The target is a PTS EIIA type-2 domain-containing protein from Bacillota, possibly just one domain of it: MNKIINSKLVRLDINGTNKKEIIVELAKLIEQEGRLNSIDEYVEEVLKREELSTTGIGFGVAIPHGKTNAVKVPTVAFGRSKNGVEWQSLDDNPVHMIFLLAVPEEEASNAHLKLLAALSRKLMDESFRQELLTIDSEEKLIELLETIFTN

The starting design is a 65-residue minibinder: MKTKKEKIKEELEEAKEKTEAAAKEVAKLIKKLKELGADPKILKELKTIFFTLALLIEILIEMAQ

The predicted pose of the binder on its target:
């Protein structure tokens, strides 16, 4: 209940083949954990954010996110795509790791930026990115992901 | 007539666009220097700059809302 990410919020083998399908797939994990009032409203806000600027921040990483009252508690879902997906990333590379962030509207400006900064600081580290790409154990993956959010 | 708030939002949008352009240019520079055999330490520094610009874009978008 209190963890921003847990084993039910992780998909090691994403099924979606495009940006929207992957966002919907990961948003369903967040909904299934009881963290959304409305998945449709949340997905709409995430897609509106994508229209402003890509969240494909390079090095195979995307950080799609939305702030809306449709989110009950701060949550992160993680997805891995072996084949990569087009995200119009800033470095023109396909995306293999997707961090979908969900933040309630009233907490959004401070909590949202803190989550983005925490992710970015860890994801600058190439060995950390490579470890996330290669771990097969969900338990070990969750332990690694939790190190991002334990500041 | 635009309000002070609207003028600030326009300035944030302009900064975002310039930051996006800069990030894309740094990405091109990294690729080009790698092809030229640049020192891996220099490439790492440029990748850090690139990632920092990507974070700044997110900050600018958030503040413009």
């Amino acid at each position: 209940m209190n963890k921003i990410i847990n084993s039910k919020l992780v998909r090691l083998d994403i099924n979606g083949t495009n940006k929207k399908e992957i966002i919907v797939e990961l948003a369903k994990l967040i909904e299934q954990e009881g963290r959304l009032n409305s998945i449709d409203e949340y997905v709409e806000e995430v897609l509106k954010r994508e229209e402003l600027s890509t969240t494909g921040i390079g090095f195979g990483v995307a950080i799609p996110h939305g702030k809306t009252n449709a989110v009950k508690v701060p949550t992160v879902a993680f997805g891995r795509s072996k084949n990569g997906v087009e995200w119009q990333s800033l470095d023109d590379n396909p995306v293999h790791m997707i961090f979908l962030l969900a933040v309630p509207e009233e907490e959004a400006s401070n909590a949202h930026l803190k989550l983005l900064a925490a992710l970015s600081r860890k994801l600058m580290d190439e060995s950390f990115r490579q470890e996330l790409l290669t771990i097969d154990s969900e338990e070990k993956l969750i332990e690694l992901l939790e190190t991002i959010f334990t500041n | 007539m635009k309000t002070k708030k609207e003028k600030i939002k326009e300035e944030l949008e302009e900064a975002k666009e310039k930051t996006e352009a800069a990030a894309k240019e740094v990405a091109k520079l990294i690729k080009k220097l790698k092809e030229l055999g640049a020192d891996p330490k220099i490439l790492k520094e440029l990748k850090t700059i690139f990632f920092t610009l990507a974070l700044l874009i997110e900050i600018l978008i958030e503040m413009a809302q």

On the target, the site has a mostly hydrophobic middle made of I57, F59, L90, L113, L116, L123 and M124. Near one end are the polar R49, H65, K67 and H112, and near the other are E126 and R129. The binder lays its second helix along this surface, while its first helix reaches target L52, S53 and D91.

All structures and outcomes here come from computation, and none has been measured in the lab. Each trial mutates the binder and is compared with the parent sequence, meaning the best design up to that point.

## Trial 1: A23Y

A23, on the binder's first helix, only grazes target L90. Replacing it with tyrosine is predicted to weaken binding. The variant has no reliable pose, so its contacts can't be read, but a ring may simply be too big for this spot.

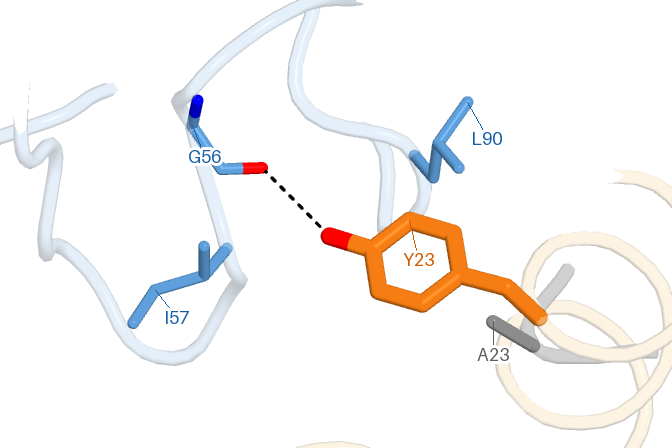
A23Y near target G56, I57 and L90, with the old side chain in gray, the new one in orange and target residues in blue. In every panel, a dashed line is a polar contact in that particular model; the description keeps to bonds found in a majority of the models.

## Trial 2: A23P and F51H

A23 becomes proline, and F51, which rests on target I57, F59, S120, L123 and M124 from the second helix, becomes histidine. Together they are predicted to weaken binding sharply, and the pose is again uncertain. Proline disrupts helices and histidine brings polarity into a greasy patch, so either could be responsible.

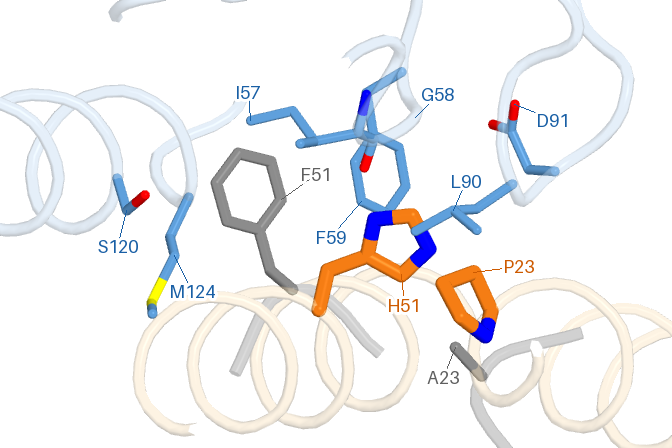
A23P and F51H laid onto the parent's pose, with target I57, F59, L90 and M124.

## Trial 3: A23W

Tryptophan now replaces the alanine beside target L90. Predicted binding weakens greatly, with no dependable pose. Since the larger ring fares worse than tyrosine, crowding is a reasonable guess: a light contact need not mean spare room.

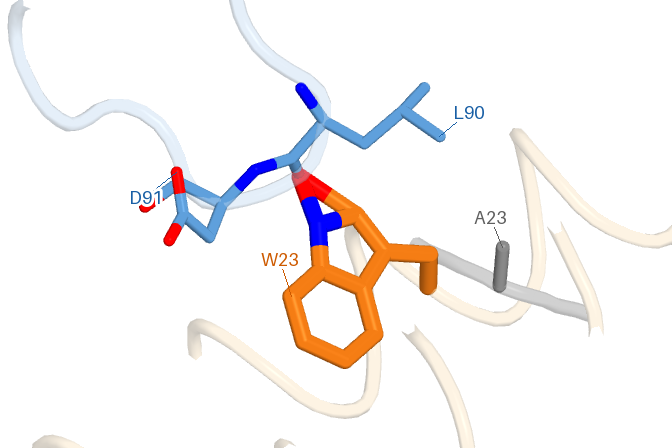
A23W beside target L90 and D91.

## Trial 4: Q65E

Q65, the binder's last residue, brushes target L52 and K67. Glutamate here leaves predicted binding about the same. It only skims K67, and binder F51 loses its contact with target S120. A chain end is probably too mobile to hold a useful charge pair.

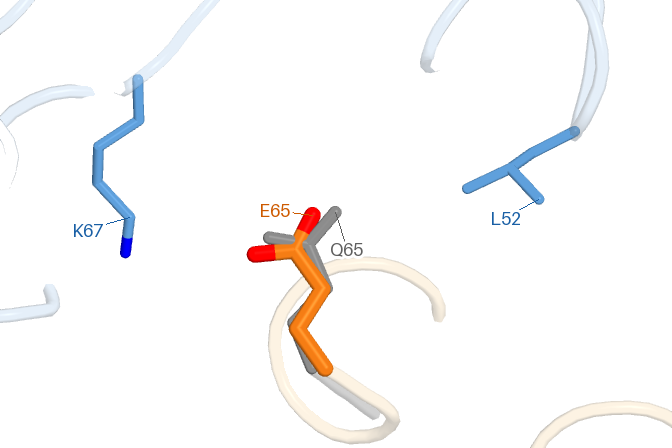
Q65E with target L52 and K67.

## Trial 5: E58D

E58, on the second helix, forms a salt bridge with target R49, hydrogen bonds to H65 and lies against L116. Shortening it to aspartate makes little difference to predicted binding. All three contacts survive, which suggests that either acid can reach. The parent keeps E58.

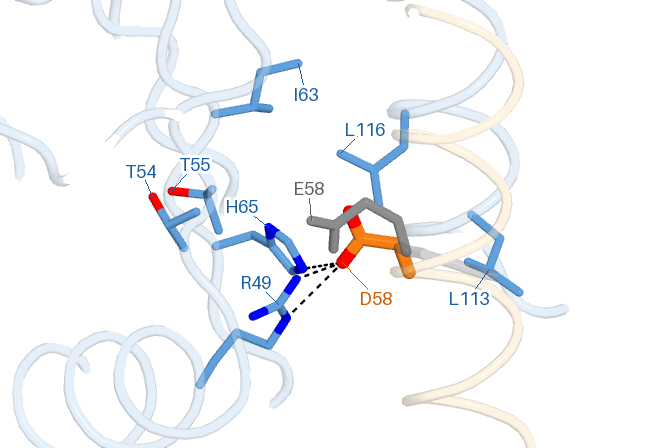
E58D among target R49, H65 and L116.

## Trial 6: L55K

L55 sits in the middle of the interface, against target L116 and A117. With lysine, binding is predicted to be roughly unchanged, although the binder adopts a different pose. K55 hydrogen bonds to the backbone of target T54, touches target I57 and comes near the like-charged R49. This result therefore says little about how lysine would suit the original pose.

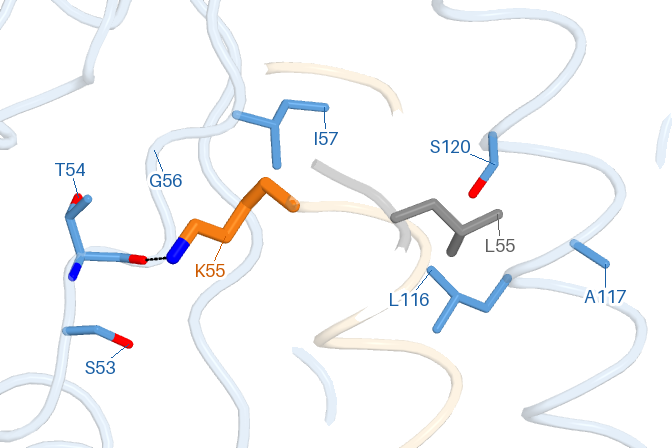
L55K with target T54, I57, L116 and A117.

## Trial 7: F51Y

This mutation adds a hydroxyl to the ring lying on target I57, F59, S120, L123 and M124. No real change in binding is predicted. Y51 keeps all those partners but L123. Binder E58 gains contacts with target H65 and H112, while binder L55 and E62 lose target A117 and L113, respectively. The patch seems to accept either ring.

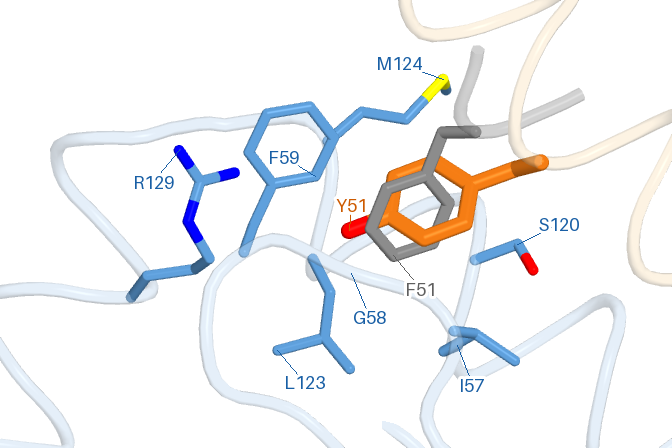
F51Y against target I57, F59, S120, L123 and M124.

## Trial 8: A54E and L55V

A54 touches target I57, and its neighbor L55 covers target L116 and A117. Changing both leaves predicted binding about where it was. E54 still meets target I57, V55 only grazes S120, and binder I57 loses target L90. Either the lost packing matters little or the mutations offset each other. Neither is kept.

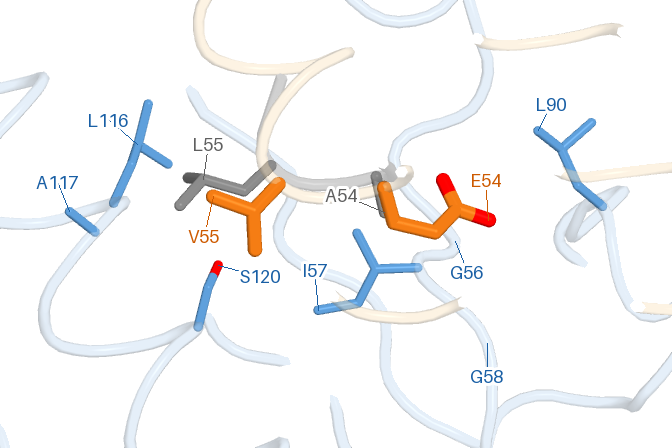
A54E and L55V near target I57, L116, A117 and S120.

## Trial 9: K47E and E62D

These lie toward opposite ends of the second helix. K47 rests on target F59, while E62 pairs with target K67, hydrogen bonds to H112 and touches L113. The combination is predicted to strengthen binding, and both mutations enter the parent sequence.

E47 stays on F59 and gains a salt bridge with target R129, despite the nearby negative charge of E126. D62 retains only the K67 bridge, and binder I57 loses target L90. The new charge pair is a plausible explanation, but neither mutation is tested alone.

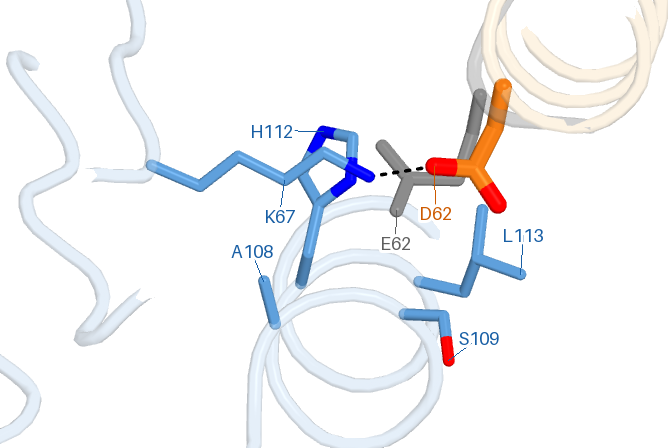
E62D with target K67, H112 and L113.

## Trial 10: I59V

Binder I59 leans on target L113. Trimming it to valine has no appreciable effect on predicted binding. V59 reaches the same leucine, so the extra carbon appears dispensable. The parent stays as it is.

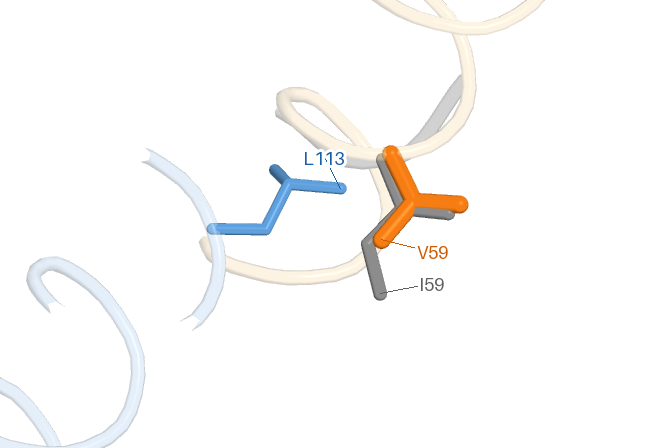
I59V next to target L113.

## Trial 11: E58L

Leucine replaces the acid that engages target R49, H65 and L116. The swap is predicted to weaken binding. L58 contacts target I57 and L116 but can form neither polar bond, and binder E47 also loses its bridge to target R129. Some added packing by binder I57 and I61 apparently cannot make up for those losses.

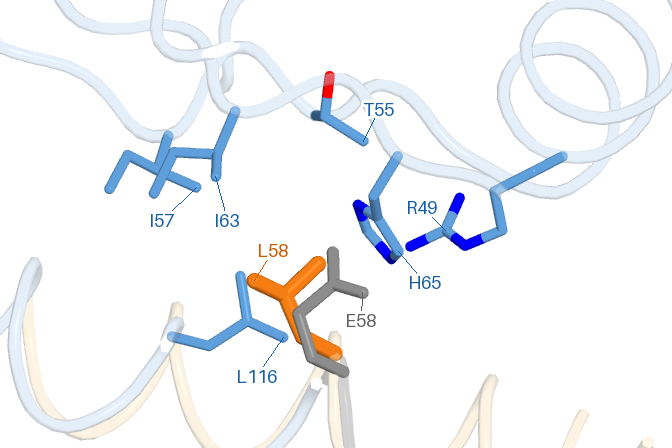
E58L with target R49, I57, H65 and L116.

## Trial 12: K44N and I61D

On the second helix, K44 makes only glancing contact with target D125, and I61 lies against target R49. Mutating both is predicted to weaken binding substantially. N44 skims target E126 and D61 forms a salt bridge with R49, but binder K16 loses its hydrogen bond to the backbone of target L52. Losing a hydrophobic side chain at 61 may cost more than the bridge returns, though K44N could also contribute.

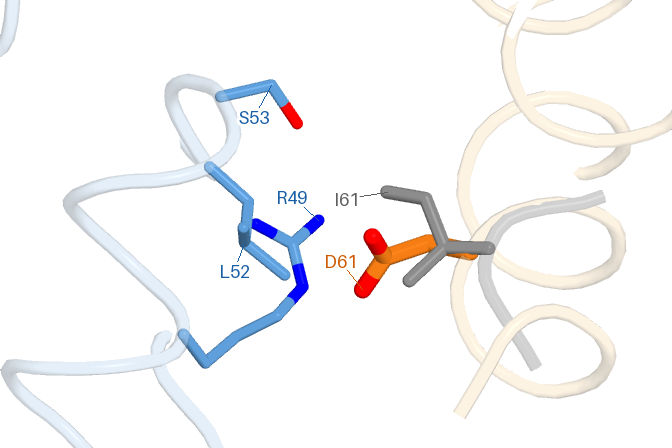
I61D near target R49, L52 and S53.

## Trial 13: A27E

A27, on the first helix, sits against target D91. A large drop in binding strength is predicted for glutamate. E27 finds no stable partner, and binder K24, E47 and F50 lose their contacts with target L90, R129 and I57, respectively, though a few others form. A longer, negative side chain beside an aspartate probably pushes the binder out of its fit.

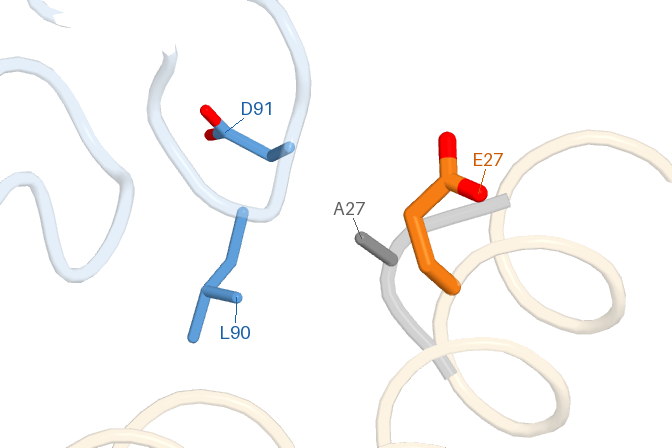
A27E facing target L90 and D91.

## Trial 14: E58K

This reverses the charge that pairs with target R49, beside H65 and L116. Binding is predicted to become much weaker. K58 still hydrogen bonds to H65 and touches L116, but now places a positive charge by R49, and binder D62 loses its bridge to target K67. The series suggests that charge governs this position: acids are interchangeable, a neutral residue costs something, and a base costs more.

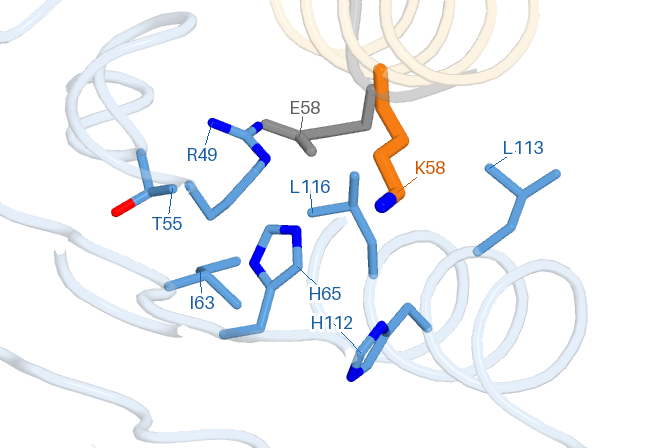
K58 in place of E58, among target R49, H65, H112 and L116.

## Trial 15: K24L

K24 reaches from the first helix to lie on target L90. Leucine is predicted to weaken binding. It makes only faint contact with target L90 and D92, although binder I57 regains L90. Lysine's long, flexible chain may pack better here, and its charge may suit the target's nearby aspartates.

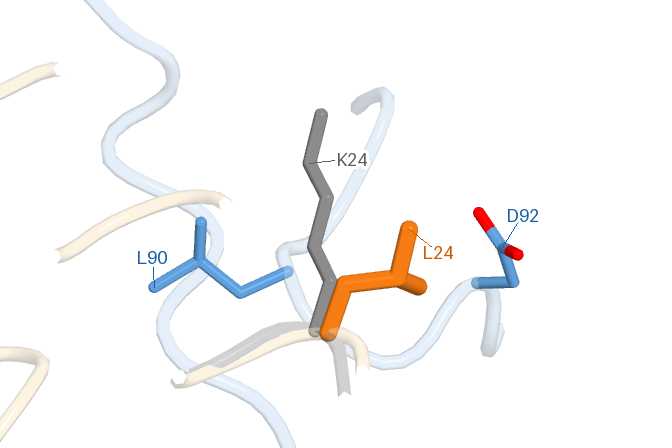
K24L beside target L90 and D92.

## Trial 16: L55Y

Tyrosine replaces the leucine on target L116 and A117. This mutation is predicted to strengthen binding and joins the parent sequence. Y55 keeps both contacts, extends to target L113 and hydrogen bonds to that residue's backbone. The ring likely covers more of the target helix than leucine or valine can, with its hydroxyl finding a partner at the edge.

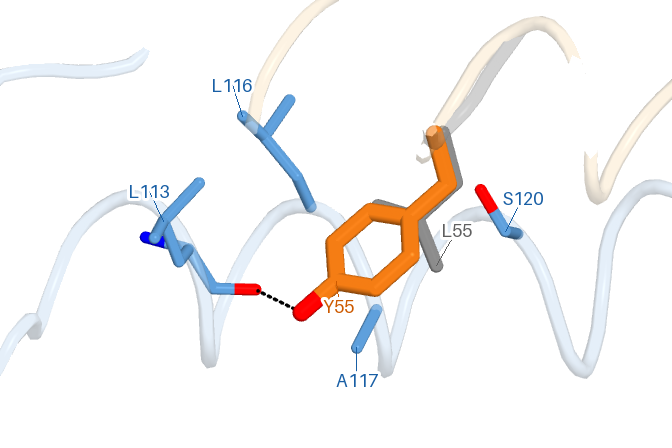
L55Y along target L113, L116, A117 and S120.

## Trial 17: I61R

In the current parent, I61 contacts target R49 and L52. Arginine is predicted to weaken binding severely. R61 hydrogen bonds to target S53 but crowds the like-charged R49. Binder K16 and E20 lose their hydrogen bonds to target L52 and S53, and binder T48 loses target M124. Both variants with a charge at 61 break the K16 bond, so isoleucine may help seat the first helix.

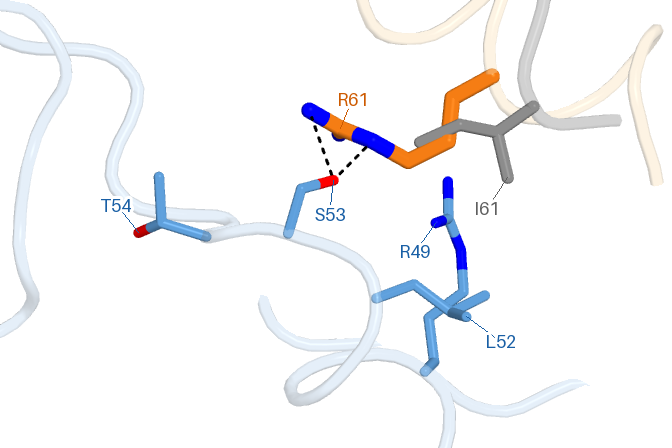
I61R with target R49, L52, S53 and T54.

## Trial 18: F50V

F50, on the second helix, spreads across target I57, G58, F59 and L90. Cutting it down to valine is predicted to strengthen binding, so V50 is carried forward. It touches only F59, but binder I30 now reaches F59 too, and binder F51 gains target S120, while binder D62 loses target L113. The contacts don't fully explain the result; perhaps removing the ring lets its neighbors settle closer.

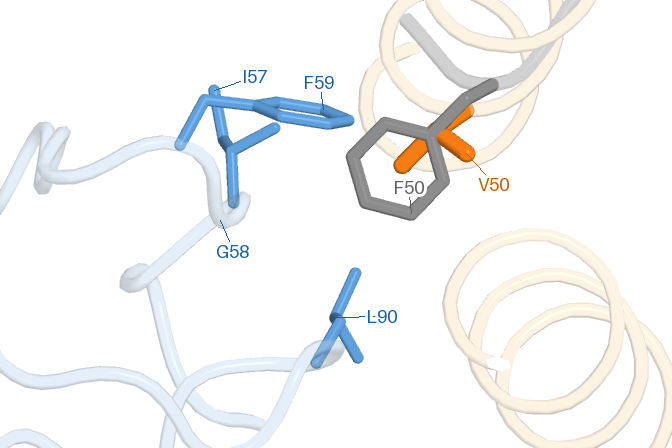
F50V over target I57, G58, F59 and L90.

## Trial 19: F51K

Lysine takes the place of the ring on target I57, F59, S120, L123 and M124. The prediction is for far weaker binding. K51 still touches F59 and M124 and hydrogen bonds to the L123 backbone, but gives up I57 and S120 and brings its charge close to target R129. Lost aromatic packing and repulsion are the likely causes, consistent with tyrosine being tolerated here.

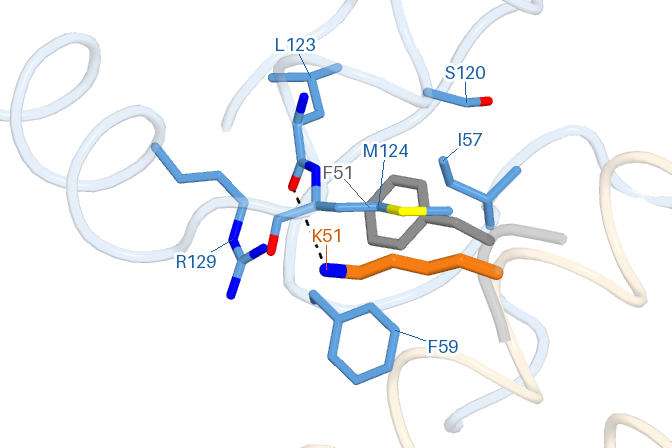
F51K among target I57, F59, L123, M124 and R129.

## What the predictions favor

The best design overall carries K47E, F50V, L55Y and E62D: MKTKKEKIKEELEEAKEKTEAAAKEVAKLIKKLKELGADPKILKELETIVFTLAYLIEILIDMAQ

It is predicted to bind much more strongly than the starting design, with a confidently modelled interface.

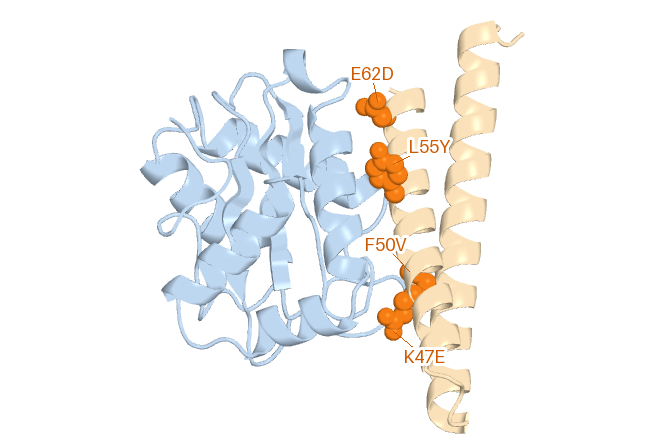
The final complex, with the target in pale blue, the binder in pale orange and side chains that differ from the start as orange spheres.

In the middle of the site, the predictions favor phenylalanine or tyrosine at binder position 51, over target I57, F59 and M124, and tyrosine at 55, along target L113, L116 and A117. The Y55 hydrogen bond is absent from the final model, so packing is the better-supported explanation. Valine is preferred to phenylalanine at 50, and isoleucine or valine serves at 59.

Around that core, the models favor acids facing the target's positive residues. The evidence is clearest for binder position 58 opposite target R49. Binder E47 and D62 pair with target R129 and K67, though their benefit is seen only jointly. Position 61 is best left as isoleucine against target L52, near the hydrogen bonds that binder K16 and E20 make to target L52 and S53.

On the first helix, the predictions favor keeping alanine at 23 and 27 and lysine at 24, beside target L90 and D91. They argue against large rings at 23, an acid at 27, and positive charges at 51, 58 or 61, where they would meet the target's arginines.